# Side-chain choices in a minibinder for an AraC-family regulator

The target is an AraC-family transcriptional regulator from Bacillota.

Target sequence: MDMKDLILEIIEHIESNLGQEMNLDTIADKFGYSKFHLNRIFFENVGATIYKYIQFRRLSVAAEKLVTTGKPIVEIAYDTGYQSQQAFSIAFRQFYGYTPLQYRRIGVFIPLLKRFTAQNIIISLYENINMPFAA

Starting binder sequence: MSEEMEKILSELYDRLYDLLREATGNDDLVDQIMGNIFIAIMKGIDLKEEFLEILKKLASDDKEYEELSEVFTKFYDLFKEFKKERQ

Backbone model:
């Protein structure tokens, strides 16, 4: 399997399972590689570890739901793969600089980094293998 | 040489992962710690002592800490050497 095809398959698996239990162990088993090897090739091509990519994507989906829905914060936490509202709130504040409630009150989803980074990574991998990752 | 290093690193990674899972009972926390170690080494950030302090806090007794620190140190030092050879 081509390296770029493998990376895209890993990304597709992650994107399809953000709300489900998912960790490096199960991903490594699914793709038939060691955890170390898979993280190394993913970091070299994406610029993040698999865990960090999952965390980043979960928080981005949660941020969108906070702004676009009236769902309880605890429900958004579980829908995006967190095991508790407390774990979600800590992670969300570390990434966005606001609590989930504060972010909801702002009312503006800022899709810049998460969506463009994921979109640019995918586009770079397909369209131009010589281009570095777009920030 | 670097193929043998990578095989040993994969084995050490898995051992450290399993020891941390056993110590914490929390897969998410293990993934976070392993990811931070990986990133620090890949970015050339010297946090070895800080990671050892974290492992000491996670261990339930001196015996568990001794095992965690031994495997971590082997992994950390070999991974730094592996990265140096690939530069």
């Amino acid at each position: 399997m081509d390296m770029k095809d493998l990376i895209l398959e890993i990304i597709e698996h992650i994107e399809s399972n953000l709300g489900q239990e998912m960790n490096l162990d199960t991903i490594a088993d699914k793709f038939g590689y060691s955890k170390f090897h898979l993280n190394r090739i993913f970091f070299e091509n994406v610029g993040a570890t698999i865990y960090k990519y999952i965390q980043f994507r979960r928080l981005s989906v949660a941020a969108e739901k906070l702004v676009t829905t009236g769902k309880p914060i605890v429900e958004i936490a579980y829908d995006t793969g967190y095991q508790s509202q407390q774990a979600f709130s800590i992670a969300f504040r570390q990434f966005y600089g606001y609590t989930p409630l504060q972010y909801r009150r702002i009312g503006v989803f800022i899709p810049l980094l998460k969506r463009f980074t994921a979109q640019n990574i995918i586009i770079s991998l397909y369209e131009n293998i010589n281009m570095p990752f777009a920030a | 040489m670097s193929e043998e290093m990578e095989k040993i690193l994969s084995e050490l990674y898995d051992r450290l992962y399993d020891l941390l899972r056993e110590a914490t009972g929390n897969d998410d926390l293990v993934d976070q710690i392993m990811g931070n170690i990986f990133i620090a080494i890949m970015k050339g950030i010297d946090l070895k002592e800080e990671f050892l302090e974290i492992l000491k806090k996670l261990a339930s007794d001196d015996k568990e800490y001794e095992e965690l620190s031994e495997v971590f140190t082997k992994f950390y030092d070999l991974f730094k050497e592996f990265k140096k050879e690939r530069q």

Every structure and every effect on binding described here comes from computation, not from experiment.

## The surfaces around target Tyr51 and Phe36

The first design puts valine in place of the binder's Asp31, a helix 2 residue resting against target Tyr51. With this substitution, the target is predicted to find the binder an essentially unchanged partner. Valine also rests on the ring, suggesting that this contact needs no charge. The starting binder remains the best design so far.

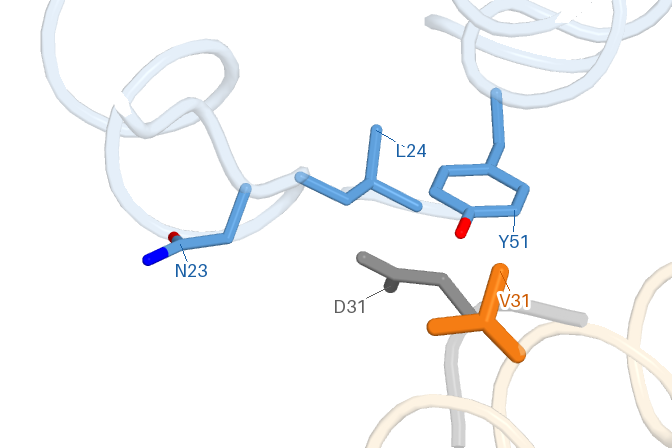
Valine (orange) in place of binder Asp31 (gray), with target Asn23, Leu24 and Tyr51 (blue). These views use one predicted model apiece and draw its polar contacts as dashes; some don't hold up in repeat predictions, and the text doesn't count them.

On binder helix 4, Phe75 lies against target Phe36. When tyrosine is introduced in its place, modelled binding stays about the same. The binder shifts but keeps the contact, so the hydroxyl appears merely tolerated. Phe75 stays.

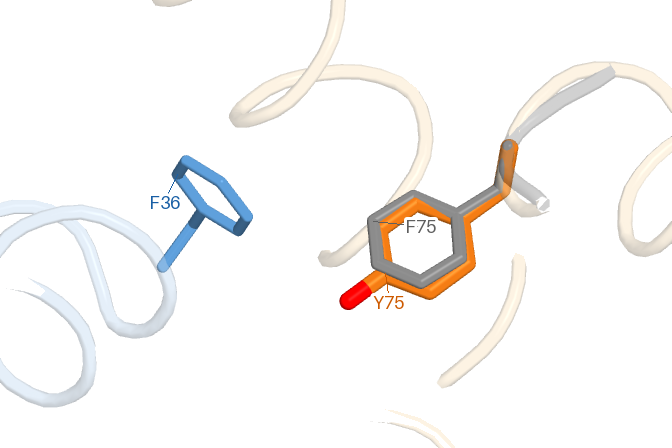
Tyrosine in place of binder Phe75, superimposed near target Phe36.

The binder is next changed by tryptophan in place of Phe79, another neighbor of target Phe36. No net effect on binding is predicted. The larger ring meets the same partner in a shifted complex and is not adopted.

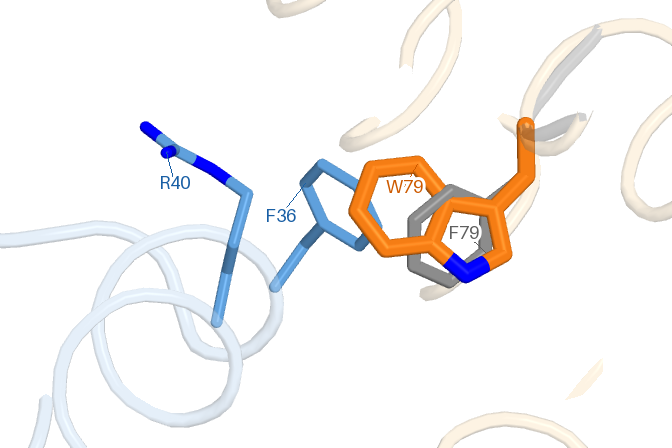
Tryptophan in place of binder Phe79, superimposed near target Phe36 and Arg40.

Methionine goes in place of binder Gln32, which only grazes target Tyr51. Versus the best design so far, this one is expected to bind about equally well. Methionine lies against target Tyr51, Leu125 and Asn128, and the repositioned helix 2 gains other contacts too. These additions bring no evident benefit, and Gln32 stays.

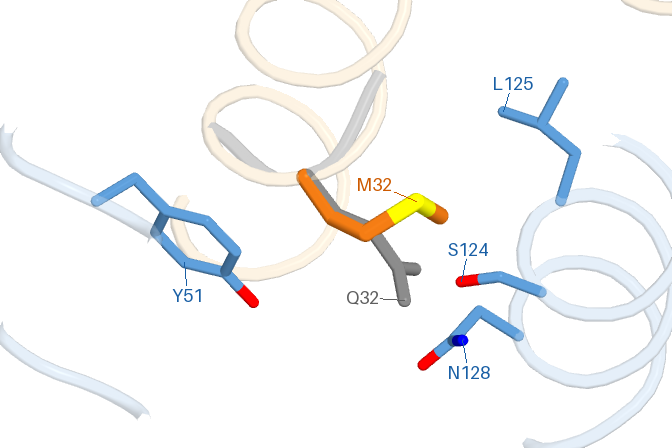
Methionine in place of binder Gln32, superimposed near target Tyr51, Leu125 and Asn128.

## The neighborhood of target Arg40

Binder Phe38, on helix 2, nestles among target Phe36, Asn39, Arg40, Phe43 and Thr49. The computed effect of tyrosine in its place is detrimental, so Phe38 stays. The variant cannot be placed reliably on the target. Perhaps this site lacks room or a hydrogen-bond partner for the hydroxyl.

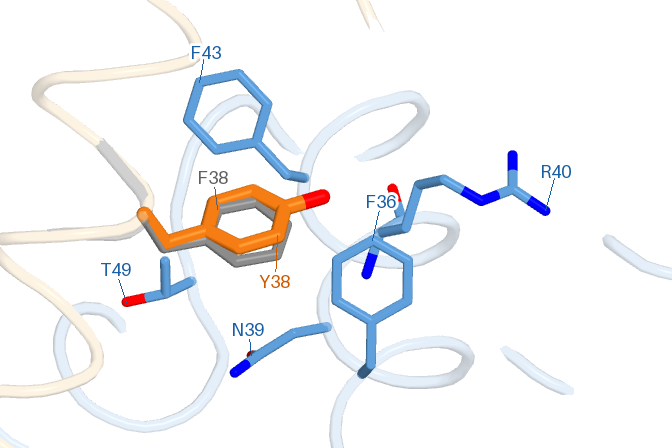
Tyrosine in place of binder Phe38, overlaid on the earlier complex near target Phe36, Asn39 and Phe43.

Alanine goes in place of binder Glu6, a helix 1 residue that touches target Phe36, hydrogen-bonds to target His37 and forms a salt bridge with target Arg40. The target is predicted to find this design a far looser partner. No dependable arrangement emerges, plausibly because a methyl group can make neither polar interaction.

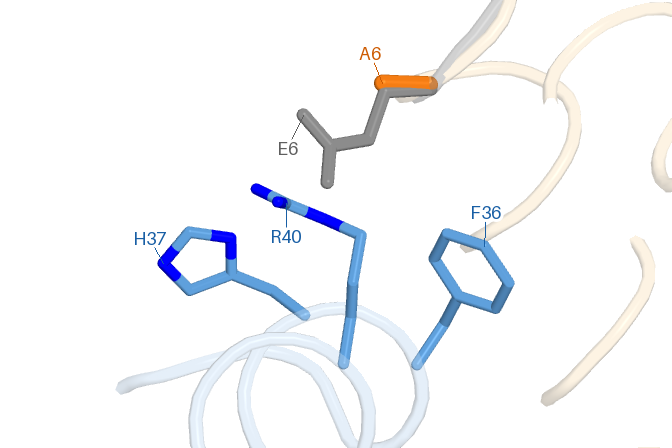
Alanine in place of binder Glu6, overlaid on the earlier complex near target Phe36, His37 and Arg40.

When phenylalanine is introduced in place of the same Glu6, modelled binding is greatly weakened. The binder's placement is again uncertain. A ring might in principle stack on arginine, but bulk apparently cannot replace the carboxylate. Neither substitution is kept.

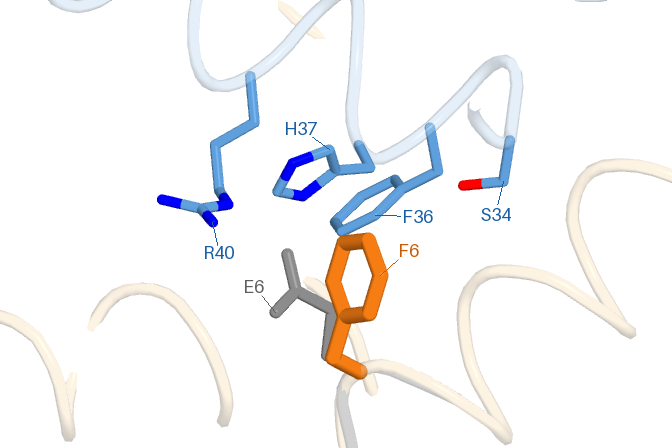
Phenylalanine in place of binder Glu6, overlaid on the earlier complex near target Phe36, His37 and Arg40.

The binder is changed by methionine in place of Arg86, whose positive charge on helix 4 lies near that of target Arg40. The predicted result is no net change. Methionine only brushes Arg40, while the binder shifts and gains contacts with target Ile121 and Asn128. The repulsion seems to cost little, and Arg86 stays.

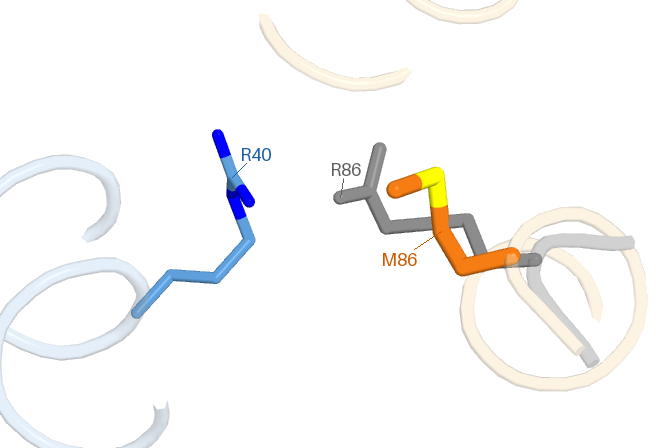
Methionine in place of binder Arg86, superimposed near target Arg40.

Another design has tyrosine in place of binder Glu6, the partner of target His37 and Arg40. Versus the best design so far, still the starting binder, it is expected to bind worse. Its position on the target is unresolved. Tyrosine can form hydrogen bonds but lacks the negative charge that Arg40 probably favors.

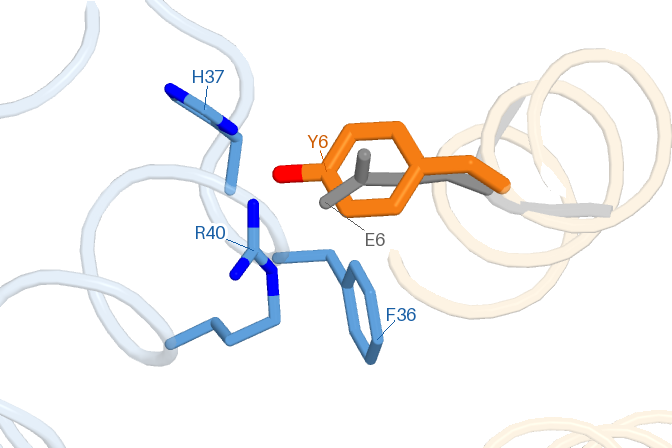
Tyrosine in place of binder Glu6, overlaid on the earlier complex near target Phe36, His37 and Arg40.

## Binder helix 2 and the following loop

Binder Asn36 makes only glancing contact with target Lys52. The computed effect of serine in its place is favorable, and Ser36 is carried forward. In a shifted complex, serine meets target Leu125, binder Leu29 reaches target Asn128, and binder Gln32 touches Leu125 and hydrogen-bonds to Asn128. The smaller side chain may let helix 2 settle against this target helix.

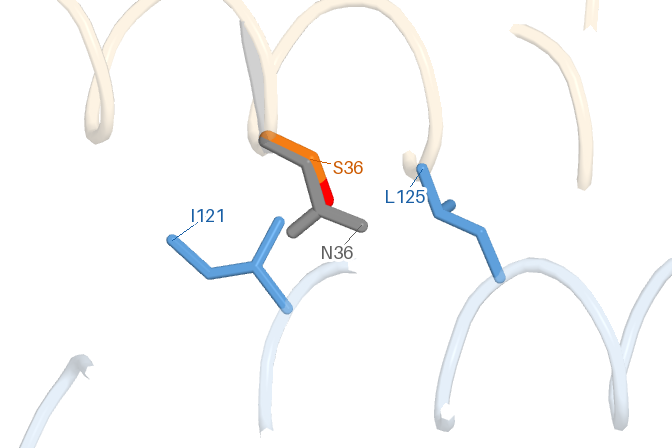
Serine in place of binder Asn36, superimposed near target Ile121 and Leu125.

If glutamate is engineered in place of binder Asp31, beside target Tyr51, the target is predicted to find an equivalent partner. The longer side chain keeps that contact and hydrogen-bonds to the backbone of target Leu24. However, binder Asp28 leaves Tyr51 and binder Gln32 leaves target Leu125, possibly cancelling the gain. Asp31 stays.

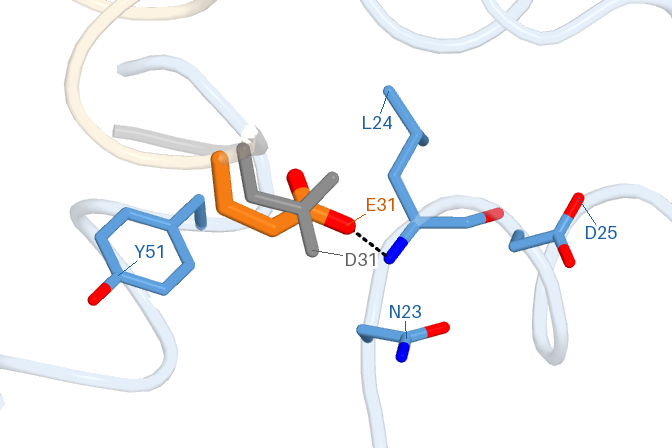
Glutamate in place of binder Asp31, with target Leu24, Asp25 and Tyr51.

Binder Lys43 now lies against target Phe43 and Phe116. When leucine is introduced in its place, modelled binding is greatly weakened, so lysine stays. There is no trustworthy structure to explain the loss. Lysine's flexible chain and positive tip may suit these rings better than a branched hydrocarbon does.

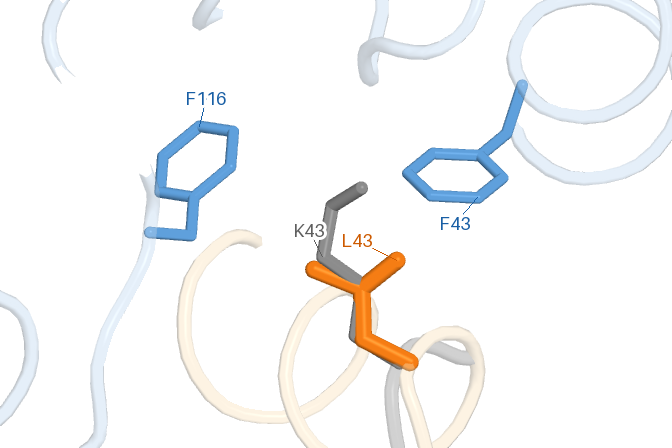
Leucine in place of binder Lys43, with target Phe43 and Phe116.

The binder is changed by tyrosine in place of Ile45, a loop residue touching target Thr117 and Ala118. Enhanced binding is predicted, and Tyr45 joins Ser36. Tyrosine keeps both contacts, reaches target Ile121 and hydrogen-bonds to the backbone of target Phe116, which probably secures the loop. Other contacts rearrange: binder Leu29 gains target Phe133, for example, while binder Lys43 leaves target Phe43.

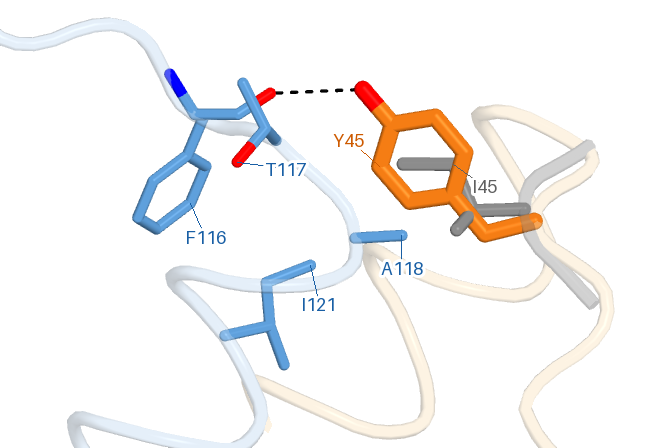
Tyrosine in place of binder Ile45, with target Phe116, Thr117, Ala118 and Ile121.

## The acidic residues of binder helix 1

Glycine goes in place of binder Asp14, which forms a salt bridge with target Lys35. Versus the best design so far, this one is expected to bind far worse and is set aside. Glycine makes no lasting target contact, and binder Leu29 loses target Phe133. Both the missing charge and glycine's tendency to destabilize helices could contribute.

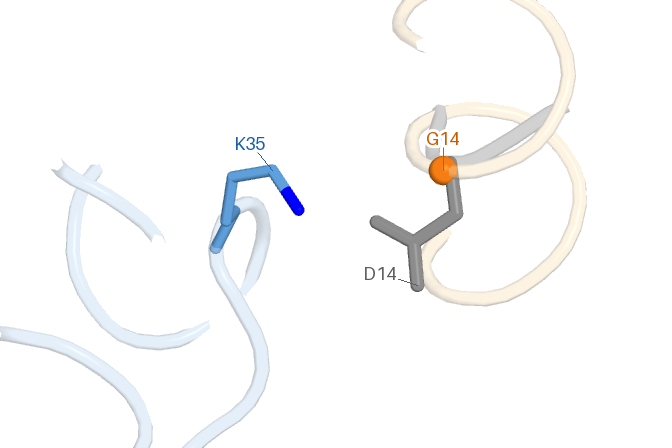
Glycine in place of binder Asp14, with target Lys35.

Binder Glu6 still engages target Phe36, His37 and Arg40. The computed effect of aspartate in its place is detrimental, so Glu6 stays. Aspartate preserves the salt bridge but loses the packing and the His37 hydrogen bond, and other losses include a salt bridge between binder Arg86 and target Glu44. With aspartate one methylene shorter, reach appears to matter as well as charge.

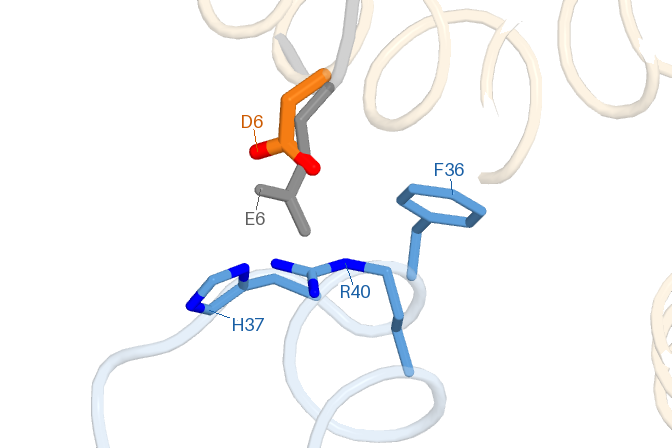
Aspartate in place of binder Glu6, with target Phe36, His37 and Arg40.

## The surfaces around target Asn128 and Thr49

Binder Gln32 touches target Tyr51 and hydrogen-bonds to target Asn128. If arginine is engineered in its place, the target is predicted to find a looser partner. Arginine touches both residues but moves the hydrogen bond to Tyr51. Since methionine is tolerated here in the starting binder, arginine's charge or length may matter more than the lost bond. Gln32 stays.

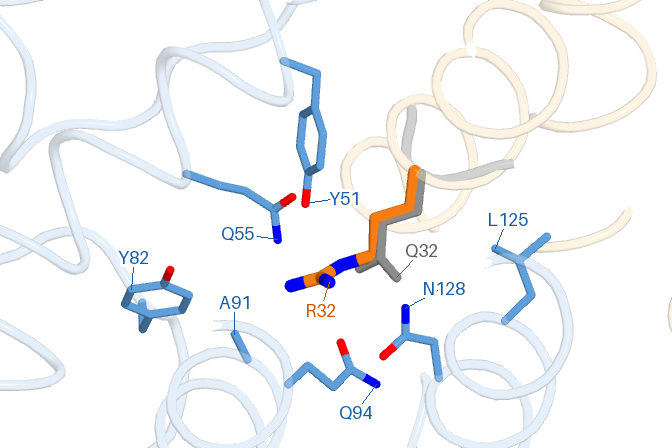
Arginine in place of binder Gln32, with target Tyr51, Leu125 and Asn128.

When arginine is introduced in place of binder Leu29, which rests on target Asn128 and Phe133, modelled binding is weakened. Arginine keeps both contacts and hydrogen-bonds to the backbones of target Asn128 and Met131, but binder Phe51 leaves target Ile122, among other changes. The new bonds may not repay the cost of stripping water from a charged group. Leu29 stays.

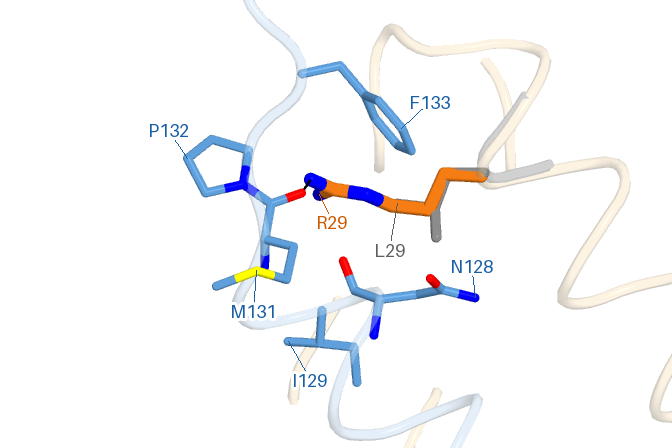
Arginine in place of binder Leu29, with target Asn128, Met131 and Phe133.

The binder is changed by aspartate in place of Gly35, which scarcely reaches target Thr49 from helix 2. A large enhancement of binding is predicted, and Asp35 is kept. It hydrogen-bonds to Thr49, lies against Thr49 and target Tyr51, and forms a salt bridge with target Lys52. These gains, perhaps helped by a steadier helix, apparently outweigh the contacts that binder Tyr13, Tyr17 and Arg21 lose with target Asn39, Lys35 and Asp25, respectively.

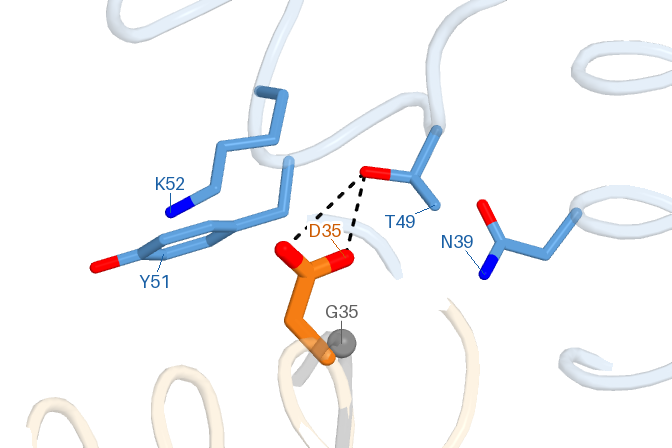
Aspartate in place of binder Gly35, with target Thr49, Tyr51 and Lys52.

## The whole interface

The best design overall combines Asp35, Ser36 and Tyr45. Its interface is modelled with confidence, and it is predicted to bind far better than the starting binder.

Final binder sequence: MSEEMEKILSELYDRLYDLLREATGNDDLVDQIMDSIFIAIMKGYDLKEEFLEILKKLASDDKEYEELSEVFTKFYDLFKEFKKERQ

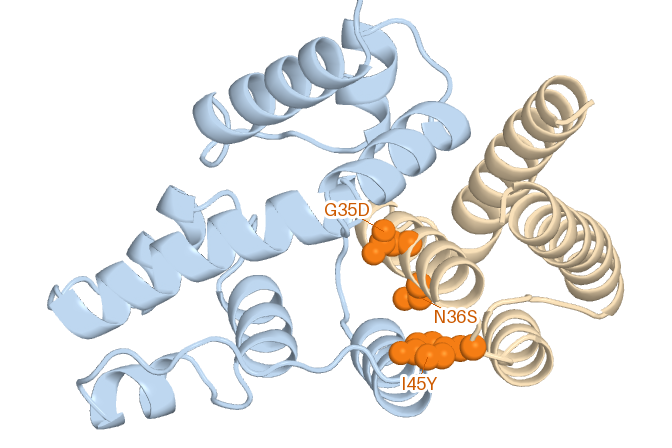
The final complex, with the target pale blue, the binder pale orange and the substituted side chains as orange spheres.

The predictions favor acidic binder residues facing the target's positive charges: Glu6 for Arg40, Asp14 for Lys35 and Asp35 for Lys52. They also favor phenylalanine at binder position 38, lysine at 43, a small serine at 36 and a tyrosine at 45 that hydrogen-bonds to the target backbone. Binder Leu9 and Tyr13 cover target Phe36, and binder Phe51 and Ile54 cover target Ile122 and Leu125, although no substitution tests their importance.

The predictions argue against shortening or neutralizing the binder's Glu6, and against glycine at 14, tyrosine at 38, leucine at 43 and arginine at 29 or 32. Larger aromatic side chains at 75 or 79 bring no computed gain. Extra contacts alone are a poor guide: what this target appears to want is a side chain whose charge and reach match a particular partner.